Student: What makes this site awkward for a binder? I see tryptophans and greasy side chains, but also arginines and a few acids close by.

Tutor: That mixture is the problem. The nonpolar surface wants close-fitting, water-shedding side chains, while the charged groups around it penalize a like charge or a buried group left without a partner. A binder has to cover the first without offending the second.

Student: The target is a SnoaL-like domain-containing protein from Actinomycetes, and the binder is a nanobody, numbered straight along the chain.
Target sequence: MTDDLHLRLQRLEDEREIARLIASYGPSVDSANADSAANLWTQDGTYDVEGWRMDSRDDVHAMVSSQSHRDLVATGCCHFLGPCVITVTGNTAVAMCESLVLLRRGDEYVVWRATANHFELDRLDAGWKIVARTSRLLNGNPEAHGLLRAGLAGERATL
Starting nanobody: QVQLQESGGGLVQAGGSLRLSCAASGSNVIDYVVDWDRQAPGKQRELVATINVVDNTKYADSVKGRFTISRDNAKNTVYLQMNSLKPEDTAVYYCNARPDFAVPDGNRYWGQGTQVTVSS

Predicted structure:
């Protein structure tokens, strides 16, 4: 096989692995599986939700383990992440998706949040992991639009 | 960003009732977990009541059965209905907004507080 074919195959495998990793977030948090959710991040990886920042894998684990989150799961929720746009550059990647959070309120499901999600990822010996996830509400906020544009371009988020 | 303004405090006799309001602007109050806290002179601030983003409520044992937290989305306001008031309920009452996970007090959005005084 030529070096060009190996690089092309690696690109496809990387994109598929990243897509699987990101798609695992919703099921992990909706089943209150704190280990599965936290393991998507590097040890010092971050998650910034509207400026409230988790600064580590352990912080993500604590969020999913919290009574607040378990109450949400028990009442009913769905963190639905849409298809990702993925740009791989060597051992790093940028991914972007839109997401919906549906909550059960009484007998109805309501859309609580619609968000732009921007991911920076590294390929490590253990596989791809999230280094930074940034989420902003799609409520007309220009920061959210900036995340979508950066993601489409394969660029790091600048807020 | 959300700005919060409390109102509805005042002087009331023991056994009376008050309704506190926490009016939000800049963002929708439904997007946040809203707590009511209180602080009496010389005491630490304590959690009184919580309403989360799916309308689950929790109360401190000292107020359970007497106080009710609620939200009116049309008015972008969270209320604390306080019934059967006791002198021990005398405090400054604060509302605050946070995400549905733990954040330090400095990372929450706070109102300026409203005084409740319950006389014997």
């Amino acid at each position: 096989m030529t070096d060009d074919l190996h690089l092309r195959l690696q690109r496809l495998e990387d994109e598929r692995e990243i897509a699987r990793l990101i798609a695992s977030y919703g099921p992990s948090v909706d089943s209150a599986n704190a280990d599965s959710a936290a393991n998507l991040w590097t040890q010092d990886g971050t998650y910034d939700v509207e400026g409230w920042r988790m600064d580590s894998r352990d912080d993500v684990h604590a969020m999913v383990s919290s009574q607040s989150h378990r109450d949400l799961v028990a009442t009913g929720c769905c963190h639905f992440l849409g298809p990702c746009v993925i740009t791989v550059t060597g051992n790093t990647a940028v991914a972007m998706c839109e997401s919906l959070v549906l909550l059960r309120r009484g007998d109805e499901y309501v859309v609580w949040r619609a968000t732009a999600n921007h991911f920076e990822l590294d390929r490590l010996d253990a596989g791809w992991k999230i280094v930074a996830r940034t989420s902003r509400l799609l409520n007309g906020n220009p920061e959210a639009h900036g995340l979508l544009r950066a993601g489409l371009a394969g660029e790091r988020a600048t807020l | 960003q959300v700005q919060l303004q409390e109102s509805g405090g005042g002087l009331v006799q023991a056994g009376g009732s008050l309704r506190l309001s926490c009016a939000a602007s800049g963002s929708n109050v439904i997007d946040y977990v809203v707590d009511w806290d209180r602080q009496a002179p010389g005491k630490q601030r304590e959690l009184v009541a919580t309403i989360n983003v799916v309308d689950n409520t929790k109360y401190a044992d000292s107020v359970k059965g007497r106080f009710t937290i609620s939200r009116d989305n049309a008015k972008n306001t969270v209320y604390l209905q306080m019934n059967s008031l006791k002198p021990e309920d005398t405090a400054v009452y604060y509302c605050n907004a946070r995400p549905d996970f733990a954040v330090p007090d400095g990372n929450r959005y706070w109102g300026q507080g409203t005084q409740v005084t319950v006389s014997s």

Tutor: Keep in mind that both the structures and the binding effects we discuss are computed; none has been measured in a laboratory. In each round, mutations are tried on the best design so far, the parent.

Student: The first round is V33I + V54A. In the parent, the binder's Val33, in CDR1, has no steady contact, while Val54, in CDR2, packs against the target's Leu72, Thr75 and Leu103. How would the pair change the interaction?

Tutor: It is predicted to strengthen it, so both mutations are carried forward. Ile33 only brushes the target's Ser68, and Ala54 keeps just light contact with Leu72, Leu103, Arg104 and Arg105. Those contacts don't explain the gain. Perhaps the smaller alanine relieves crowding, but the two changes came together and neither can take the credit.

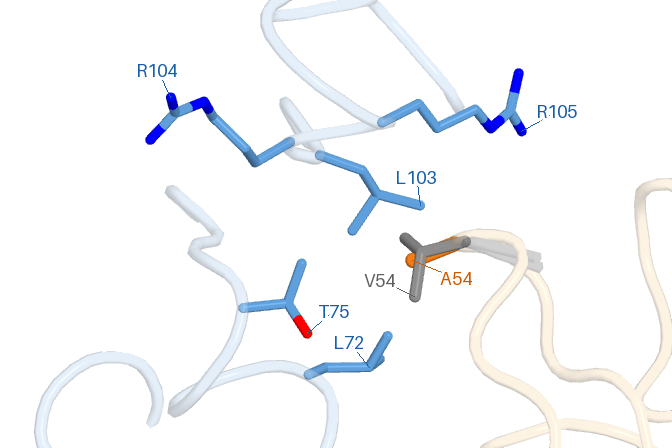
Close-up of V54A beside the target's Leu72, Thr75, Leu103, Arg104 and Arg105, with the old side chain in gray, the new one in orange and the target's residues in blue. Each close-up shows one of several predicted models, with close polar atoms joined by dashes; the description keeps to bonds found in a majority of the models.

Student: Next is K58S, also in CDR2. Lys58 forms a salt bridge with the target's Asp71, and serine can't. Which way does binding move?

Tutor: In no clear direction: the prediction is about level, and the parent stays as it was. Ser58 makes no steady contact, though the binder's Asp100 now packs against the target's Trp112. A likely reading is that the salt bridge adds little overall, since pairing charges also means stripping water from them.

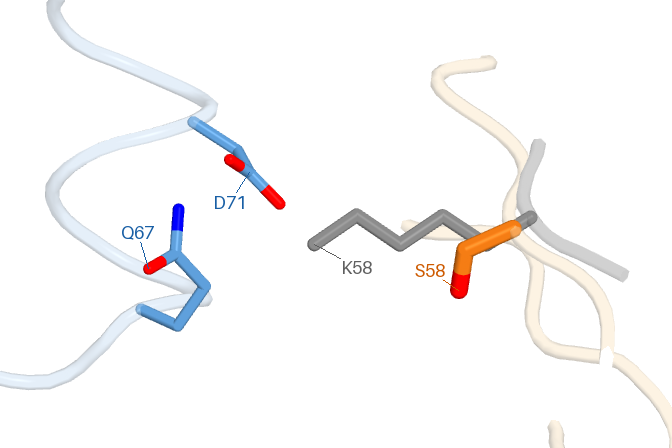
Close-up of K58S beside the target's Gln67 and Asp71.

Student: Then I33A + P99A. Ile33 just grazes the target's Ser68, and Pro99, in CDR3, packs against the target's Trp52. Is the double variant worse than the parent?

Tutor: No, the two are predicted to be comparable, so the parent is unchanged. Ala33 loses the faint touch on Ser68, but Ala99 still packs against Trp52. Probably a small nonpolar side chain is enough at 99, although a pair of changes could also hide opposite effects.

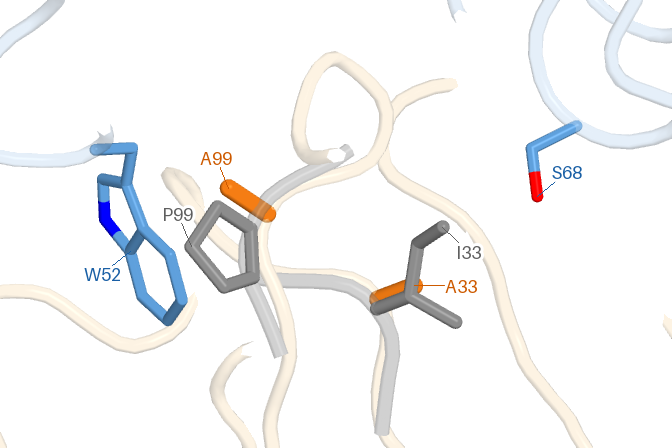
Close-up of P99A and I33A beside the target's Trp52 and Ser68.

Student: V53Y puts a large aromatic ring into CDR2. Val53 packs against the target's Leu72, Leu103 and Trp112, and its backbone hydrogen-bonds to Arg105. How does the variant compare with the parent?

Tutor: It falls far short in predicted affinity, and the parent stays. The model finds no arrangement of this variant that can be trusted, so there are no new contacts to interpret. The likely trouble is size: tyrosine is much bulkier than valine and brings a polar hydroxyl to a mostly nonpolar spot.

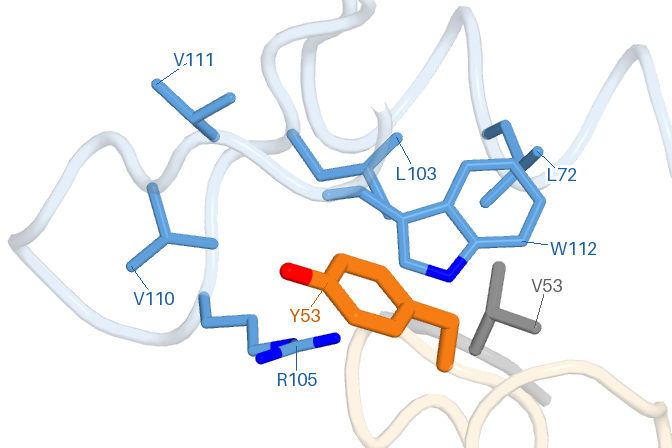
Close-up of V53Y, laid onto the earlier design's pose, beside the target's Leu72, Leu103, Arg105, Val110, Val111 and Trp112.

Student: F101W swaps one aromatic for a larger one in CDR3. Phe101 packs against the target's Val49, Trp52, Met54 and Met63. Does tryptophan enhance the affinity?

Tutor: Yes, the predicted affinity is enhanced, and F101W joins the parent. Trp101 packs against Val49, Glu50, Trp52, Trp112 and Arg113, giving up the two methionines. Nearby, the binder's Asp100 now packs against Trp112 and its Ala102 against Trp52. The broader ring system probably covers more of this mixed surface.

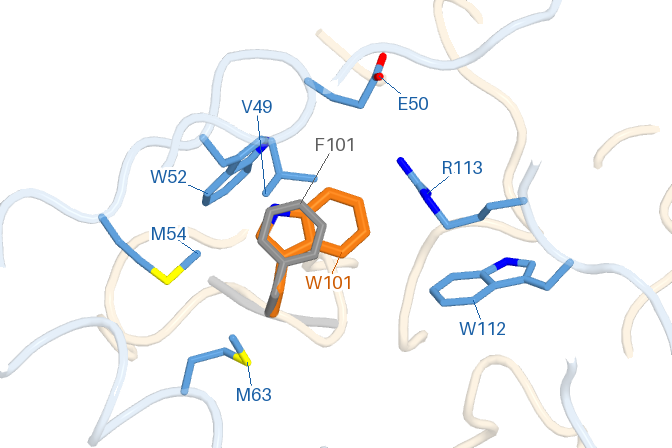
Close-up of F101W beside the target's Val49, Glu50, Trp52, Met54, Met63, Trp112 and Arg113.

Student: N52D adds a negative charge in CDR2, where Asn52 lightly touches the target's Asp71 and Leu72. Does that make a stronger partner?

Tutor: No, an equivalent one by prediction, and the parent is kept. Asp52 sits near Asp71, a like charge that would normally be unwelcome. The contacts don't show why the cost fails to appear; perhaps water screens the two acids from each other.

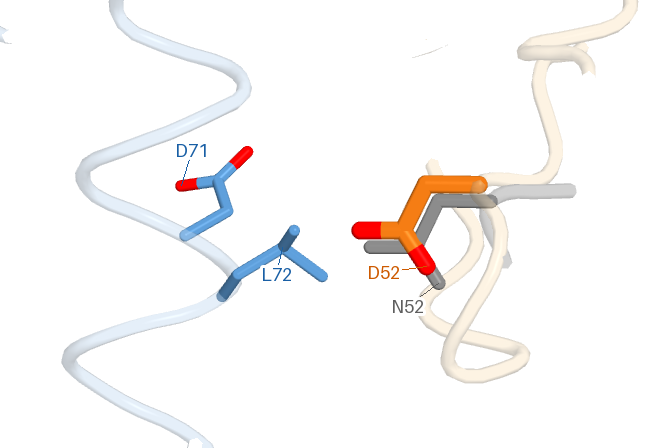
Close-up of N52D beside the target's Asp71 and Leu72.

Student: Now D100P, in CDR3. Asp100 packs against the target's Trp112, and its backbone hydrogen-bonds to Ser68. How would proline change the interaction?

Tutor: The prediction is that it strengthens it, so D100P enters the parent. The hydrogen bond to Ser68 goes, and Pro100 packs against Leu72 and Trp112. The binder's Val103 now reaches Asp59 and its Pro104 reaches Ala62, while Trp101 and Asn107 let go of Trp52. An uncharged, rigid ring plausibly suits this nonpolar surface better than a carboxylate does.

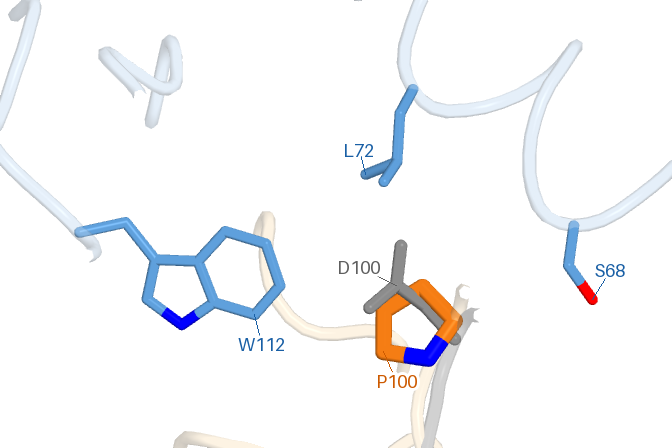
Close-up of D100P beside the target's Ser68, Leu72 and Trp112.

Student: V53I is far gentler than the tyrosine swap: one extra carbon on a residue that touches the target's Leu72, Leu103 and Trp112, with its backbone bonded to Arg105. Which direction?

Tutor: Downward: binding is predicted to deteriorate, and the parent stays. Yet Ile53 keeps every one of those contacts, including the backbone hydrogen bond, so the contact list doesn't explain the loss. Slight crowding from the added carbon is a reasonable guess.

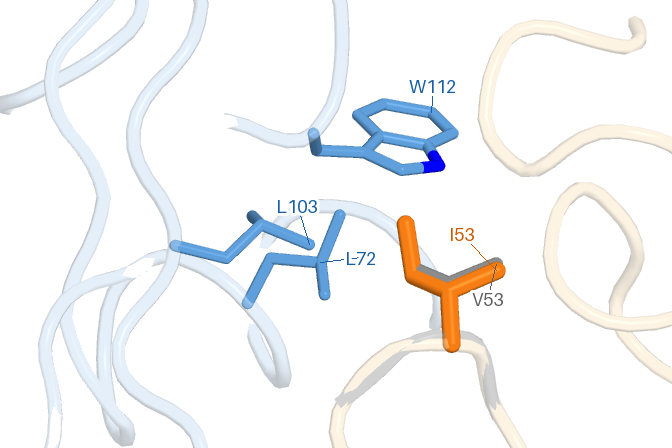
Close-up of V53I beside the target's Leu72, Leu103 and Trp112.

Student: P100I + A102E alters two CDR3 positions. Pro100 packs against the target's Leu72 and Trp112, Ala102 against Trp52. Is the double variant worse?

Tutor: Yes, far worse by prediction, so neither mutation is kept. Ile100 still packs against Leu72 and Trp112 and adds Ser68, and Glu102 stays on Trp52. Elsewhere, Trp101's side chain loses its hydrogen bond to the backbone of Val49, and Val103 and Pro104 lose Asp59 and Ala62. A flexible isoleucine may hold the loop less well than proline, and glutamate brings a charge to an aromatic surface, but the pair can't be separated.

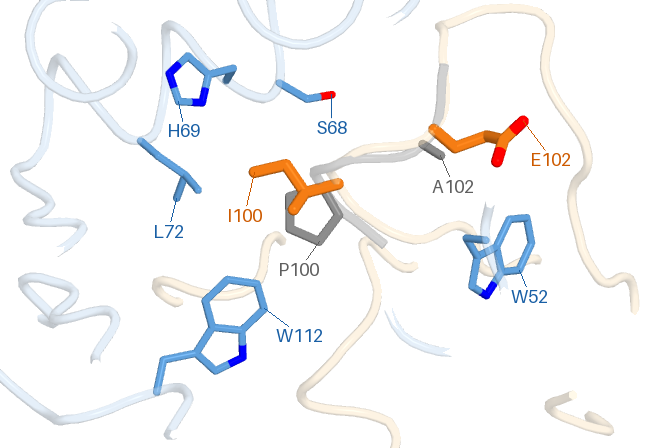
Close-up of P100I and A102E beside the target's Trp52, Ser68, His69, Leu72 and Trp112.

Student: P100F tests position 100 alone, with a large ring where proline touches the target's Leu72 and Trp112. How does it compare with the parent?

Tutor: Its predicted affinity is far below the parent's, which remains in place. Phe100 touches more, namely Ser68, His69, Leu72 and Trp112, and the binder's Asp31 gains a salt bridge with Arg113. Against that, Trp101 again loses its bond to the Val49 backbone, and Ala102 and Val103 lose their contacts. Phenylalanine is probably too big here and disturbs its neighbors.

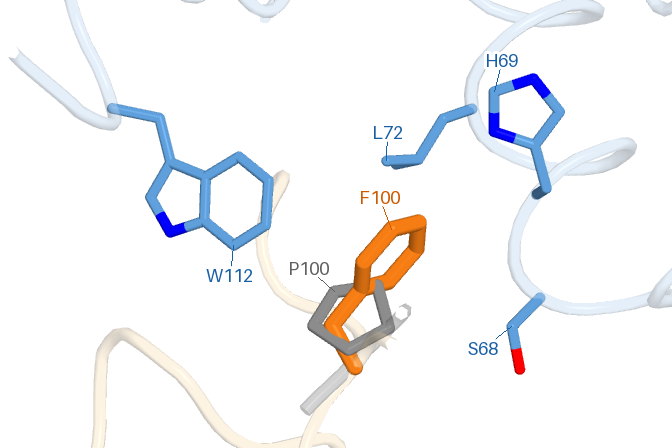
Close-up of P100F beside the target's Ser68, His69, Leu72 and Trp112.

Student: D31W is in CDR1. Asp31 hydrogen-bonds to the target's Trp112. Does a tryptophan there enhance the affinity?

Tutor: No, the predicted affinity is comparable, and the parent is unchanged. Trp31 packs against Trp112, Arg113 and Leu137, but the neighboring Ile30 loses Arg105. New aromatic contact seems to be paid for by the lost hydrogen bond and that displaced neighbor.

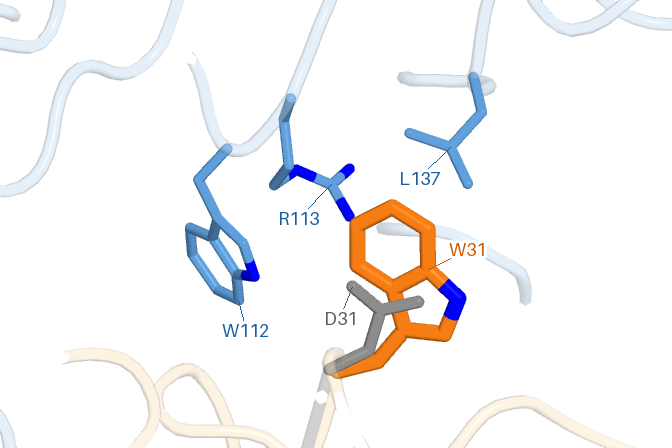
Close-up of D31W beside the target's Trp112, Arg113 and Leu137.

Student: P99R returns to the CDR3 proline that packs against the target's Trp52. Would arginine make a stronger partner?

Tutor: No, a weaker one is predicted, and proline stays in the parent. Arg99 leaves Trp52 and lies near Arg113, another positive charge. Trp101 also loses its hydrogen bond to the Val49 backbone. Repulsion between the two arginines is the likely reason.

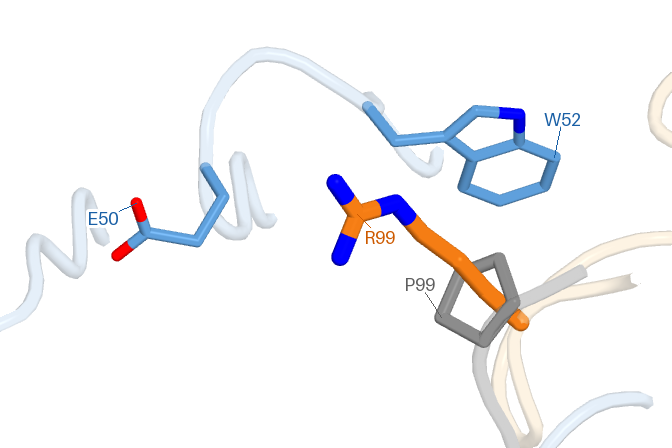
Close-up of P99R beside the target's Glu50 and Trp52.

Student: W101L replaces an aromatic with a smaller greasy side chain. Trp101 packs against the target's Val49, Met63, Trp112 and Arg113, and its side chain hydrogen-bonds to the backbone of Val49. What does leucine do?

Tutor: It is predicted to weaken the interaction, so the parent keeps tryptophan. Leu101 holds on to Val49 and Met63 only. Leucine is smaller and cannot form that hydrogen bond, which probably accounts for much of the loss.

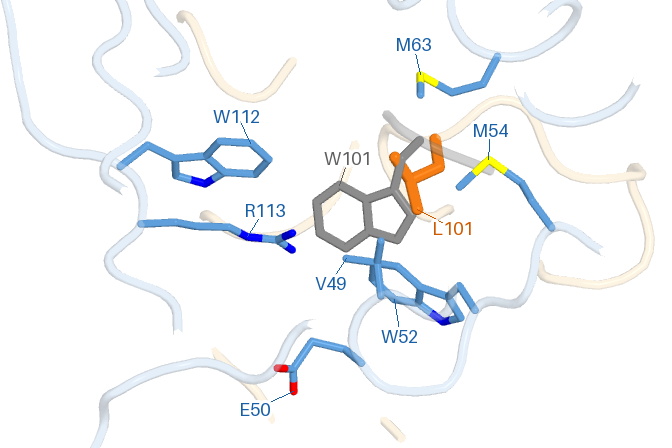
Close-up of W101L beside the target's Val49, Glu50, Trp52, Met54, Met63, Trp112 and Arg113.

Student: P104S is farther along CDR3, where Pro104 packs against the target's Ala62 and Ser66. Which way?

Tutor: No directional change is predicted, and the parent stands. Ser104 makes no steady contact, and Pro100 and Val103 lose Leu72 and Asp59, while Trp101 and Asn107 pick up Trp52. The gains may offset the losses, which suggests Pro104's own contacts matter little.

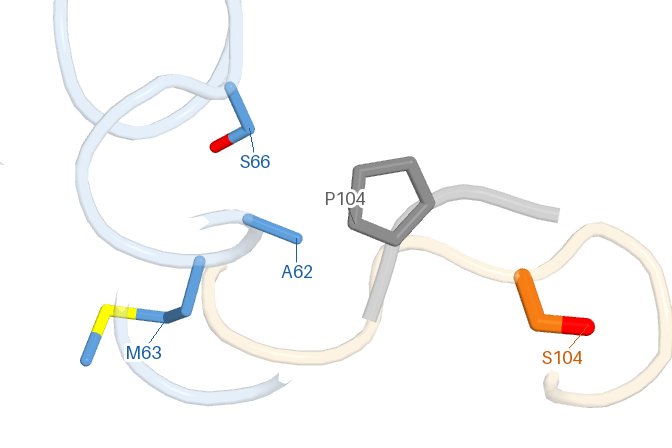
Close-up of P104S beside the target's Ala62, Met63 and Ser66.

Student: N52W + V53T changes two CDR2 neighbors. Asn52 brushes the target's Asp71 and Leu72; Val53 packs against Leu72, Leu103 and Trp112, with its backbone bonded to Arg105. Is the pair worse?

Tutor: Yes, much worse by prediction, and the parent is retained. The binder's new Trp52 packs against Ser68, while Thr53 keeps only Trp112 and loses the backbone bond. Threonine's polar hydroxyl probably suits the nonpolar site poorly, but the bulky tryptophan could be equally to blame.

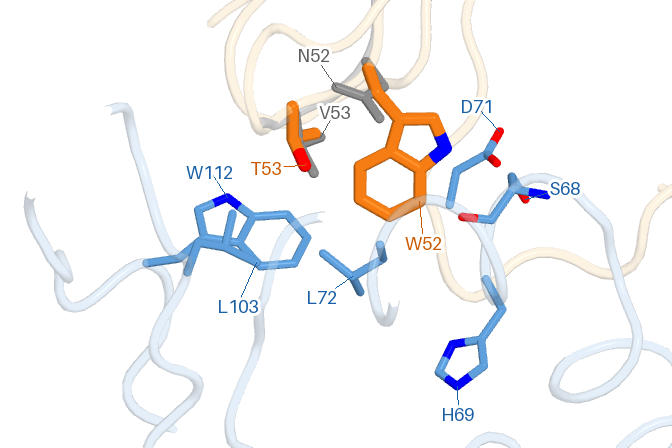
Close-up of V53T and N52W beside the target's Ser68, His69, Asp71, Leu72, Leu103 and Trp112.

Student: V53G strips the side chain from that same valine, leaving nothing to pack against the target's Leu72, Leu103 and Trp112. How does it compare?

Tutor: It falls far short of the parent in predicted affinity, so valine stays. No dependable pose emerges, so its contacts can't be read. Glycine offers no side chain to fill the site and makes the loop more flexible, either of which could contribute.

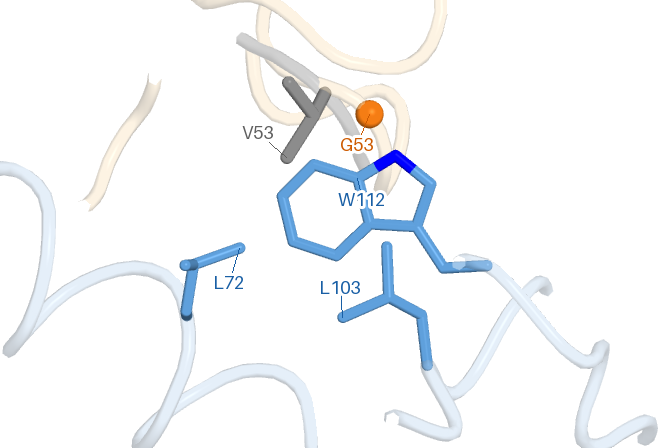
Close-up of V53G beside the target's Leu72, Leu103 and Trp112.

Student: So which design comes out on top?

Tutor: The one carrying V33I, V54A, F101W and D100P. It is predicted to bind far better than the starting nanobody, though confidence in its modelled interface is only moderate.
Best design: QVQLQESGGGLVQAGGSLRLSCAASGSNVIDYIVDWDRQAPGKQRELVATINVADNTKYADSVKGRFTISRDNAKNTVYLQMNSLKPEDTAVYYCNARPPWAVPDGNRYWGQGTQVTVSS

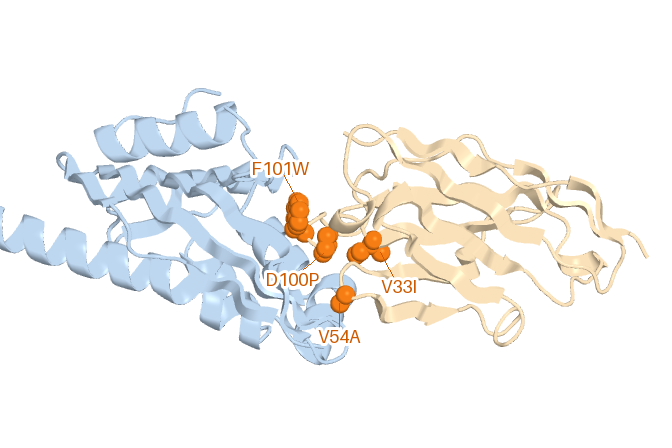
The whole complex, with the target in pale blue, the binder in pale orange and the side chains that differ from the start as orange spheres.

Student: What does this target want from a binder, then?

Tutor: The predictions favor three CDR positions above all. At 53, keep valine: it fits against the target's Leu72, Leu103 and Trp112, and larger, smaller and, less certainly, polar replacements all lose. At 101, use tryptophan, whose wide ring and side-chain hydrogen bond serve the surface around Val49, Trp112 and Arg113 better than phenylalanine or leucine. At 100, choose proline over aspartate or phenylalanine; isoleucine also looks poor, but it was tried only alongside A102E.

At 99, stay small and nonpolar against the target's Trp52, and avoid a positive charge near Arg113. Positions 31, 58 and 104 look tolerant, as does 52 toward aspartate, so polar contacts there aren't where the predictions find much to gain. Alanine at 54 and isoleucine at 33 arrived together, so their separate worth is unsettled, though 33 seems minor. The broader lesson is that more contacts don't guarantee a better predicted binder: P100F gains several and still loses badly. Fit comes first.